# Mutations in a minibinder designed against TsaE

The target is the bacterial tRNA threonylcarbamoyladenosine biosynthesis protein TsaE.

Target sequence: MKEGKRLQTIYETFSREETAELGKRIGRAAQAGDVYTLTGELGVGKTVFTQGVAAGLSIEEPVSSPTFTIVQIYESGRLPFYHFDVYRIADVEEMEEIGYEDCFYGEGVTIIEWAGLIEEILPPNRKEIRIEKDLEKGFDYRRITITEVEP

Starting binder sequence: MSLAEFLKRVARSPEGREAVSRYVEALIAGDLRRAIELAFELIYIASLNRLLSKEEWREILDELDRIHGPRSPAFRMNIRFLRFRVRRWR

Predicted complex (target, then binder):
């Protein structure tokens, strides 16, 4: 476990529209070099949230999770948006061949799905986003936890 | 190996034939993002079915890069990991 301060902010949403709107607020506030990891069960709303972030960055083209590619790049908005899904990566050397550093340490905003598979190369300064259900609070309820990780 | 030869091999199975059709449709429509994702689906299908030799892989990855790479930094990033993976095979 790293020594360092972890700031955790918890958001609650009660509809798909609210989840998208939270993503949009994050995209509007995002700064060059921001790196997010995104975790949650299948169907929890990761795509809805990510589409919100893209909308907040004013990205015009449709945004979807990569299925057969490792990275998608969107440049139509106010900052470049790098969307990684590293599920198919076998090891860190494959990430190095991709040239991930130009994205993670670049001037865009990065979202990484399946980031646990590449933990050792994640930027030490990053934001971890977890989306969870809680059926006691309703079918559309989501708890969105954003943890700021600093050395 | 040419793109046409690659597509013919992938199309030998029903799954591959459908994927080839979608890829060609995306190319005709000028839908670059979709064409890129579909190109990588074709590669996945070919890999699962062991359709190509190592040299044929090297050749088709070069051909796909020539077609898609000049206009897509994302394509170049994605193709580099595949070239590395092919280099490490066997």
């Amino acid at each position: 476990m790293k020594e360092g301060k972890r700031l955790q902010t918890i958001y609650e949403t009660f509809s798909r529209e609210e989840t998208a709107e939270l993503g949009k607020r994050i995209g509007r506030a995002a700064q060059a070099g921001d790196v997010y990891t995104l975790t949650g069960e299948l169907g929890v709303g990761k795509t809805v949230f990510t589409q919100g972030v893209a909308a907040g960055l004013s990205i015009e083209e449709p945004v979807s999770s990569p299925t057969f590619t490792i990275v998608q790049i969107y440049e139509s908005g106010r900052l470049p948006f790098y969307h990684f899904d590293v599920y198919r990566i076998a090891d860190v050397e494959e990430m190095e061949e991709i040239g991930y550093e130009d994205c993670f340490y670049g001037e865009g905003v990065t979202i990484i799905e399946w980031a646990g598979l590449i933990e050792e190369i994640l930027p030490p300064n990053r934001k971890e986003i977890r989306i969870e259900k809680d059926l006691e609070k309703g079918f559309d309820y989501r708890r969105i936890t954003i943890t700021e990780v600093e050395p | 190996m040419s793109l046409a030869e690659f597509l013919k091999r992938v199309a030998r199975s029903p799954e591959g034939r459908e994927a080839v059709s979608r890829y060609v449709e995306a190319l005709i429509a000028g839908d670059l993002r979709r064409a890129i994702e579909l190109a990588f689906e074709l590669i996945y299908i070919a890999s699962l079915n062991r359709l190509l030799s190592k040299e044929e892989w090297r050749e088709i990855l070069d051909e796909l890069d020539r077609i898609h790479g000049p206009r897509s930094p994302a394509f170049r990033m994605n193709i580099r990991f595949l070239r590395f993976r092919v280099r490490r095979w066997r």

All structures here are models, and the effects on binding are computed estimates that have not been tested by experiment.

## The target's acidic helix and the R88 loop

The first design combines Y44S, R85Q and R87K and is predicted to diminish binding relative to the starting binder, which serves as the template. In binder helix 5, Q85 keeps the hydrogen bond that R85 makes to the backbone of target R88 but, being uncharged, loses the salt bridge to target E94. K87 does not maintain the R87 salt bridge to target E97, and the one between binder R88 and target D91 also disappears. In helix 3, S44 still touches target F68. Weaker charge pairing is a plausible cause, although the mutations are not separated.

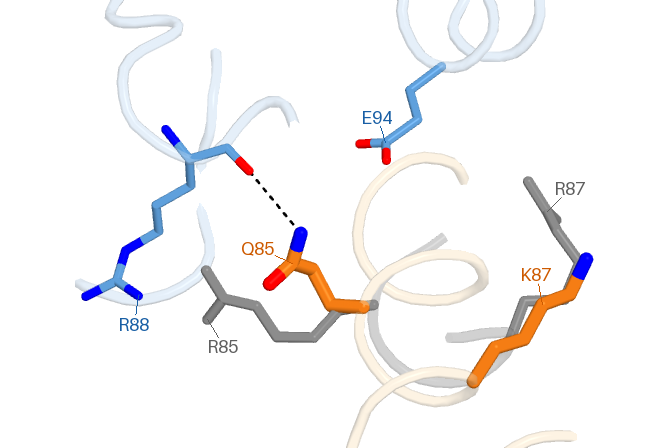
R85Q and R87K near target R88 and E94, with the old binder superimposed on the new pose and old side chains in gray, new ones in orange and target residues in blue. In every panel, a dashed line is a polar contact in that particular model; the text goes by what most predictions agree on, which may be fewer bonds.

Mutating binder F84 alone, as F84H, is predicted to be strongly deleterious. In the template, this helix 5 phenylalanine lies against target E93, E94 and E97, whose side-chain carbons can support a nonpolar ring. The histidine design cannot be placed reliably on the target. Its smaller, more polar ring may cover that surface less well in this template.

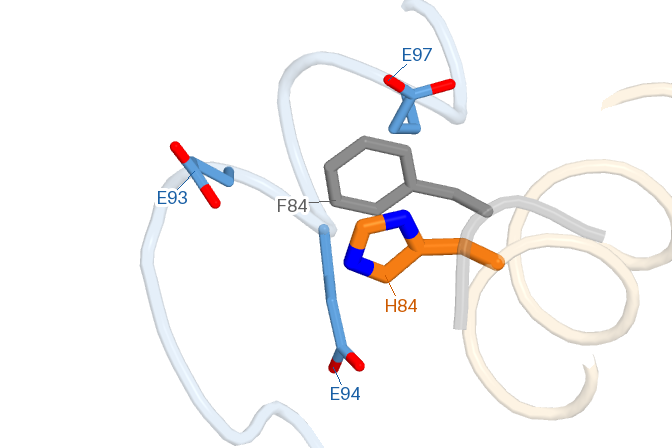
F84H beside target E93, E94 and E97.

F84A is also predicted to diminish binding sharply. Alanine retains contact with target E97 but no longer reaches E93 or E94, and binder M77 loses touch with target I98. A methyl group probably leaves too much of the acidic helix uncovered.

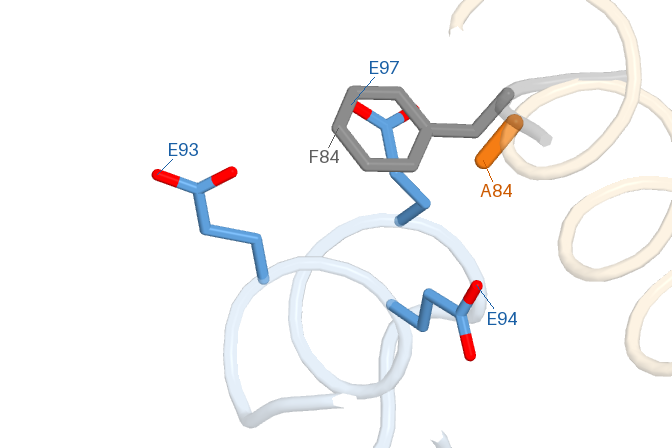
F84A with target E93, E94 and E97.

## The central interface and binder helix 2

Together, E41D, M77F and R88K are predicted to be highly deleterious. In the template, binder E41 rests against target F68, M77 fits among target V71, I98 and C103, and binder R88 pairs with target D91. The mutant yields no dependable model of the complex. A rigid ring may fit poorly where flexible methionine sits, and the other two mutations shorten side chains that reach the target, but any of them could be responsible.

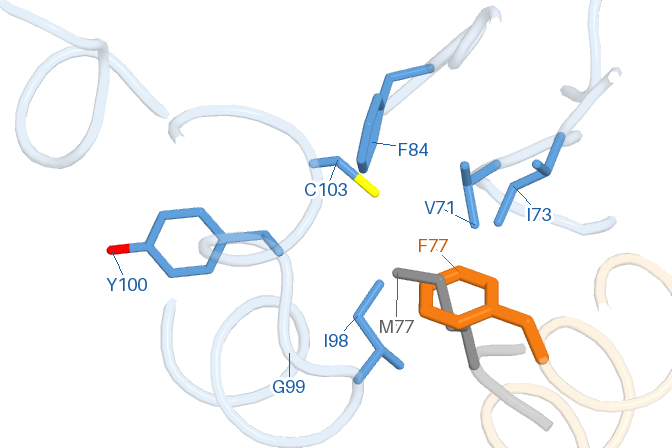
M77F amid target residues including V71, I98 and C103.

S21N is predicted to be neutral, and the template is retained. Neither serine nor asparagine at this helix 2 position makes persistent contact with the target, consistent with tolerance of a modest polar exchange. A new contact between binder Y44 and target R88 brings no clear advantage.

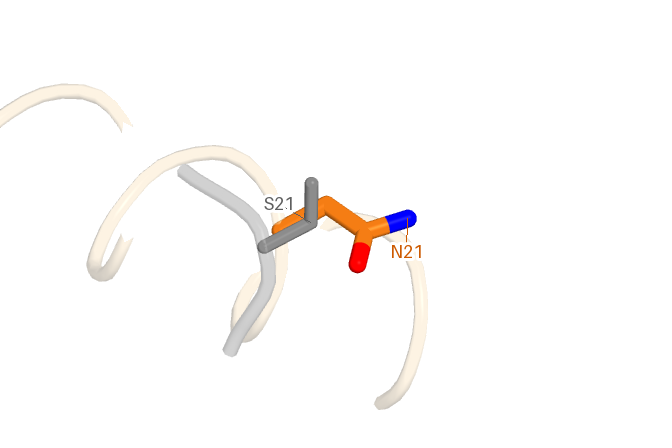
S21N, with no target residue close enough to be drawn.

With R80Y, a large drop in binding is predicted. Binder R80 in helix 5 forms hydrogen bonds to the backbone of target E97 and I98, and the tyrosine design has no well-defined placement. Arginine offers a flexible, positively charged group suited to backbone carbonyls, which a stiff ring with a single hydroxyl probably cannot imitate.

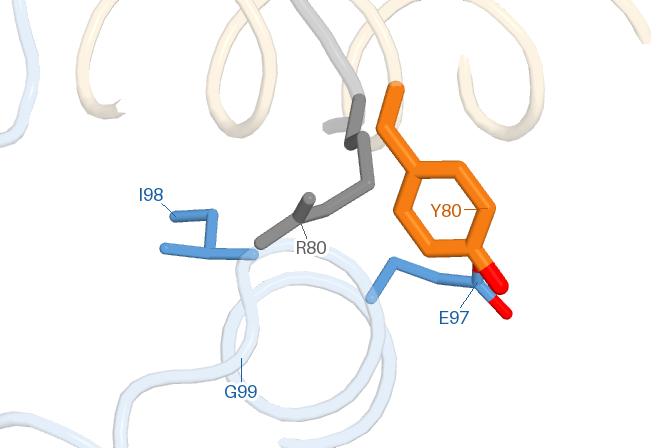
R80Y near target E97, I98 and G99, with the variant superimposed on the earlier design's pose.

E37S is predicted to diminish binding severely. From helix 3, binder E37 forms a hydrogen bond to target T69, whereas the serine design cannot be docked with confidence. Serine can form hydrogen bonds too, so the likely deficit is the reach and charge of the glutamate.

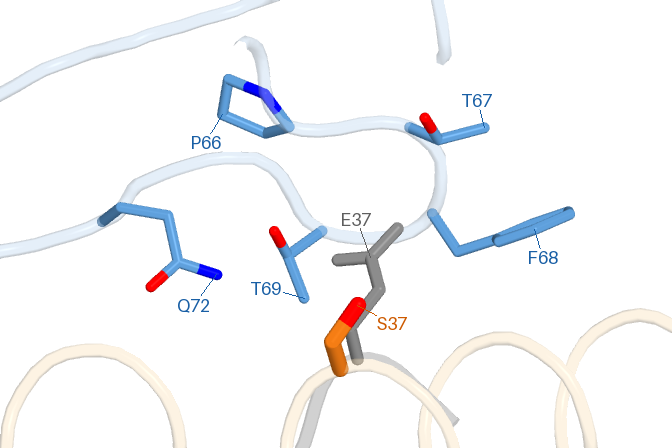
E37S beside target residues P66 to T69 and Q72, with the variant overlaid on the earlier design's pose.

The combination of E37F, N78F and R80F is predicted to be strongly deleterious. It removes the groups that hydrogen-bond to target T69 (from E37), the I70 and V71 backbone (from N78), and the E97 and I98 backbone (from R80). No reliable complex emerges. Phenylalanine can replace none of these bonds and may also crowd the interface, though the individual effects are unresolved.

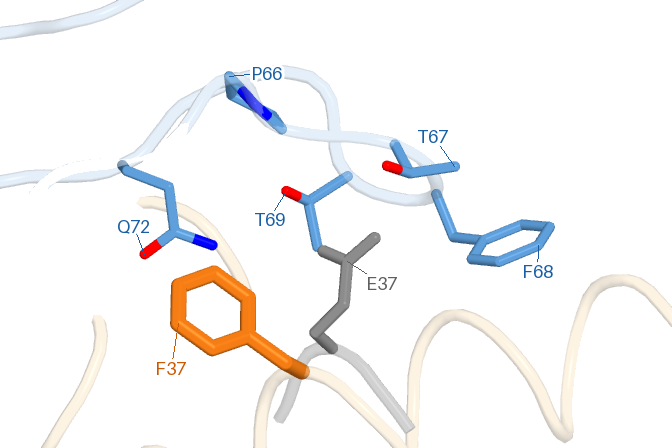
E37F near target residues P66 to T69 and Q72, with the variant overlaid on the earlier design's pose.

## Binder helix 5 and the supporting helices

F84K is predicted to diminish binding greatly. Lysine might seem a natural partner for target E93, E94 and E97, which the template's phenylalanine contacts, yet the design's position on the target is left uncertain. This suggests that positive charge alone does not substitute for the broad face of a ring here.

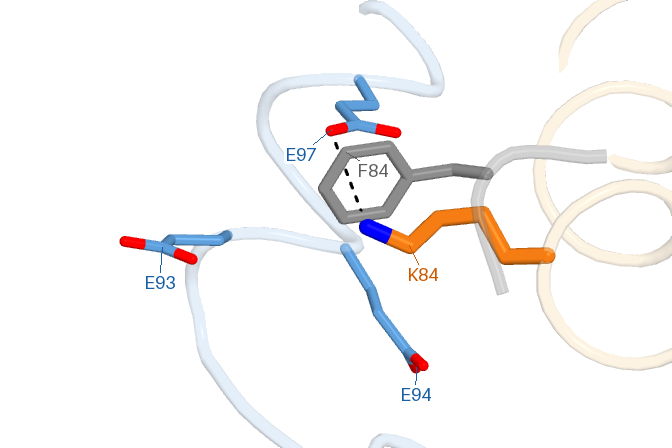
F84K next to target E93, E94 and E97.

A design carrying N49R, W57L and F84H is predicted to boost binding and becomes the new template. Binder positions 49 in helix 3 and 57 in helix 4 have no lasting target contact before or after mutation, and H84 touches only E97 of the glutamates that phenylalanine covers. Elsewhere, binder R33, E37 and Y44 gain close contacts with target Q72, P66 and R88, respectively. Because F84H alone is strongly unfavorable, the gain appears to require N49R, W57L or both, perhaps through a change in how the binder's helices sit together. The contacts at the mutated sites do not explain it.

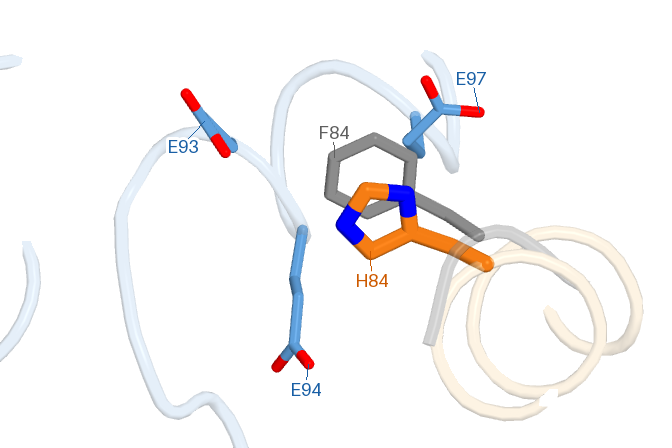
F84H with target E93, E94 and E97.

On this template, Y44Q, F81W and R85F are jointly predicted to be highly deleterious. Binder Y44 contacts target F68 and R88, whereas Q44 only grazes T67 and F68. W81 keeps the contacts of F81 with target I70, E94 and I98, exchanges I89 for F68 and R88, and adds a hydrogen bond to E94. F85 lies against target F68, giving up arginine's salt bridge to E94 and hydrogen bond to the R88 backbone. Binder E37 also loses its hydrogen bond to the target T67 backbone. The new aromatic contacts seem not to repay these losses, but no single mutation can be blamed.

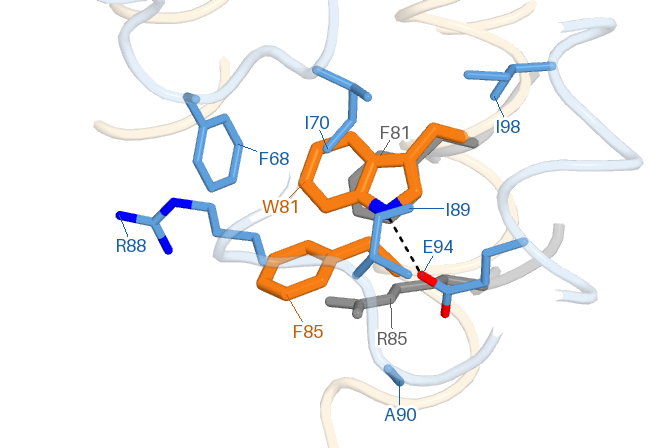
F81W and R85F among target residues including F68, I70, R88, E94 and I98.

## The F68 loop and the adjoining strand

Introducing F40R, A74M and M77V is predicted to diminish binding drastically. In the template, binder F40 covers target F68 and T69, A74 sits against target I73, and M77 reaches target V71 and C103. The mutant has no trustworthy bound model. It puts a charge at an aromatic contact, enlarges a small side chain and shortens a long one, and each change could disturb the fit.

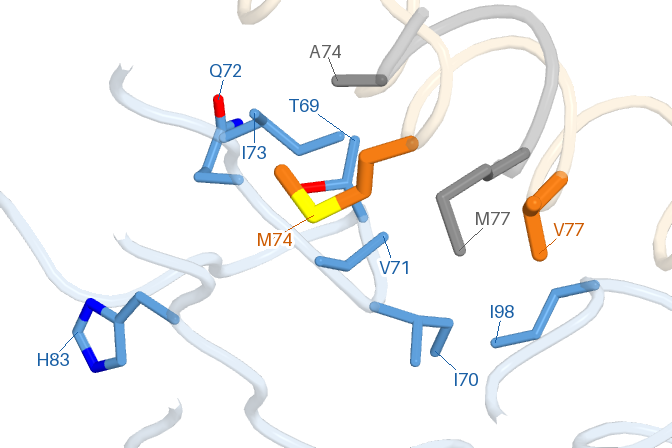
M77V and A74M near target residues including V71, I73 and I98, with the variant superimposed on the earlier design's pose.

F40E on its own is predicted to be strongly deleterious. In helix 3, glutamate keeps the contact with target T69 but loses the one with F68. Nearby binder E37 loses its contact with target P66 and its hydrogen bonds to the T67 and F68 backbone, while binder R88 gains a salt bridge to target E94. The ring at position 40 may help seat the target loop against E37, which a second carboxylate would do poorly.

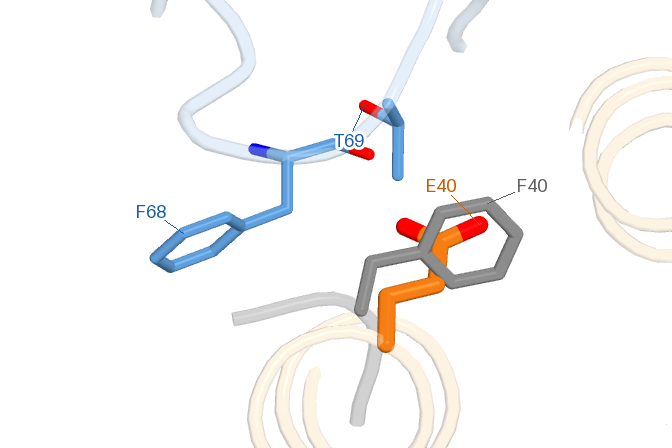
F40E beside target F68 and T69.

L82F is predicted to be beneficial, and this design takes over as the template. Leucine at this helix 5 position has no consistent target contact, while phenylalanine just brushes target F68. Binder R85 loses its nonpolar contact with target E94. The larger ring may fill out the surface around F68 or steady the binder itself, but so light a contact explains the gain only weakly.

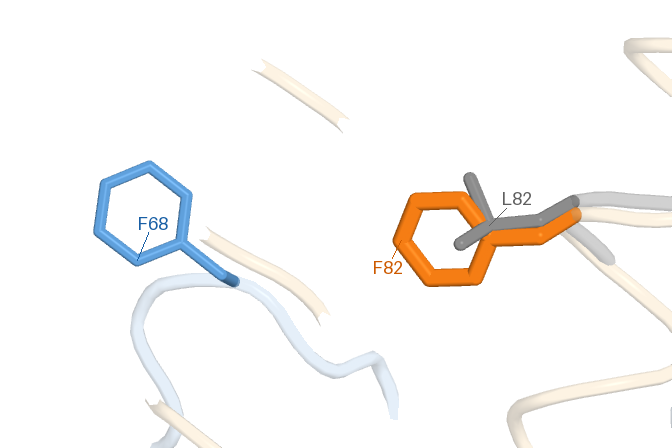
L82F near target F68.

Repeated on the template containing F82, F40E is predicted to diminish binding, though less severely than before. Again the contact with target T69 survives and that with F68 is lost. Binder E37 forfeits its hydrogen bonds to T69 and to the T67 and F68 backbone. New interactions of binder N78 and F82 with target T69, and of A74 with target Q72, may partly compensate. Both F40E designs suggest a link between the ring at position 40 and the hydrogen bonding of E37.

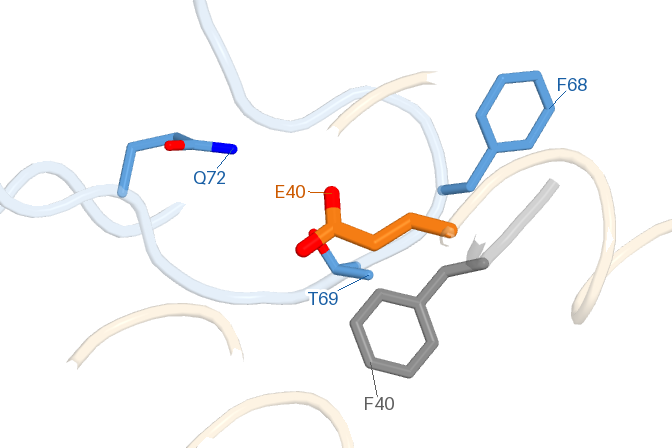
F40E with target F68, T69 and Q72.

A74Y is predicted to be highly deleterious. Alanine at this helix 5 position touches target I73, and tyrosine contacts both Q72 and I73. The added contact does not account for the decline. One possibility is that a bulky side chain hinders the helix from settling closely against the target strand.

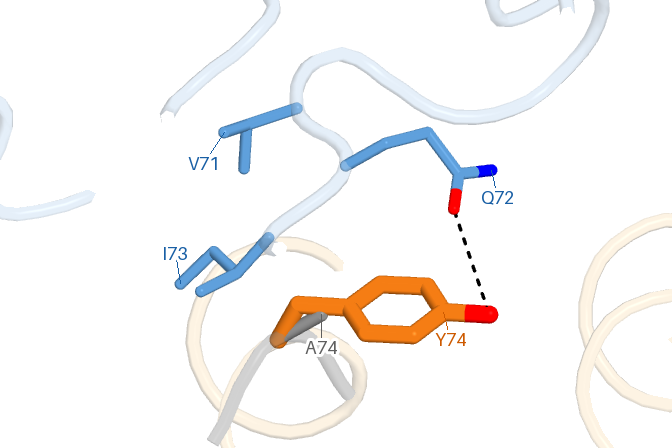
A74Y against target V71, Q72 and I73.

## The interface as a whole

The best design carries N49R, W57L, F84H and L82F. Its complex is modeled with confidence, and it is predicted to bind much better than the starting binder.

Final binder sequence: MSLAEFLKRVARSPEGREAVSRYVEALIAGDLRRAIELAFELIYIASLRRLLSKEELREILDELDRIHGPRSPAFRMNIRFFRHRVRRWR

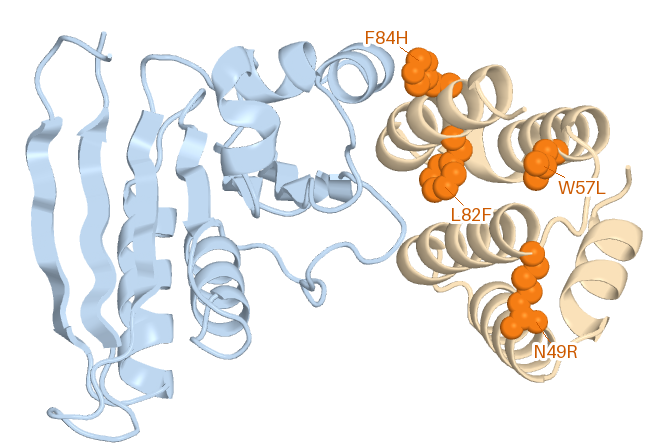
The final complex, with the target in pale blue, the binder in pale orange and side chains that differ from the start as orange spheres.

The predictions favor a binder that surrounds target F68 with nonpolar surface while satisfying nearby polar groups. Binder F40 is the best-supported part of that surface, joined by E41 and Y44, and phenylalanine is preferred to leucine at position 82. Position 37 appears to need a long hydrogen-bond acceptor, as E37 engages the target T67 and F68 backbone along with T69 and Q72. Binder R33, never mutated, pairs with target E61 and forms hydrogen bonds to Q72 and the I73 backbone.

Along helix 5, the models favor a small residue at position 74 against target I73. They retain flexible M77 among target V71, I98 and C103, polar N78 at the I70 and V71 backbone, and F81 against I70, I89, E94 and I98, although these three were mutated only in combinations. At the acidic helix, the favored arrangement has binder R80 beside target E97 and I98, with R85 and R87 pairing with E94 and E97. Position 84 appears to need a ring across target E93, E94 and E97, either phenylalanine or, in the company of R49 and L57, histidine.

The predictions argue against a negative charge at binder position 40, a short side chain at 37, tyrosine at 74 or 80, alanine or lysine at 84, and combinations that trade the interface's hydrogen bonds and salt bridges for aromatic bulk.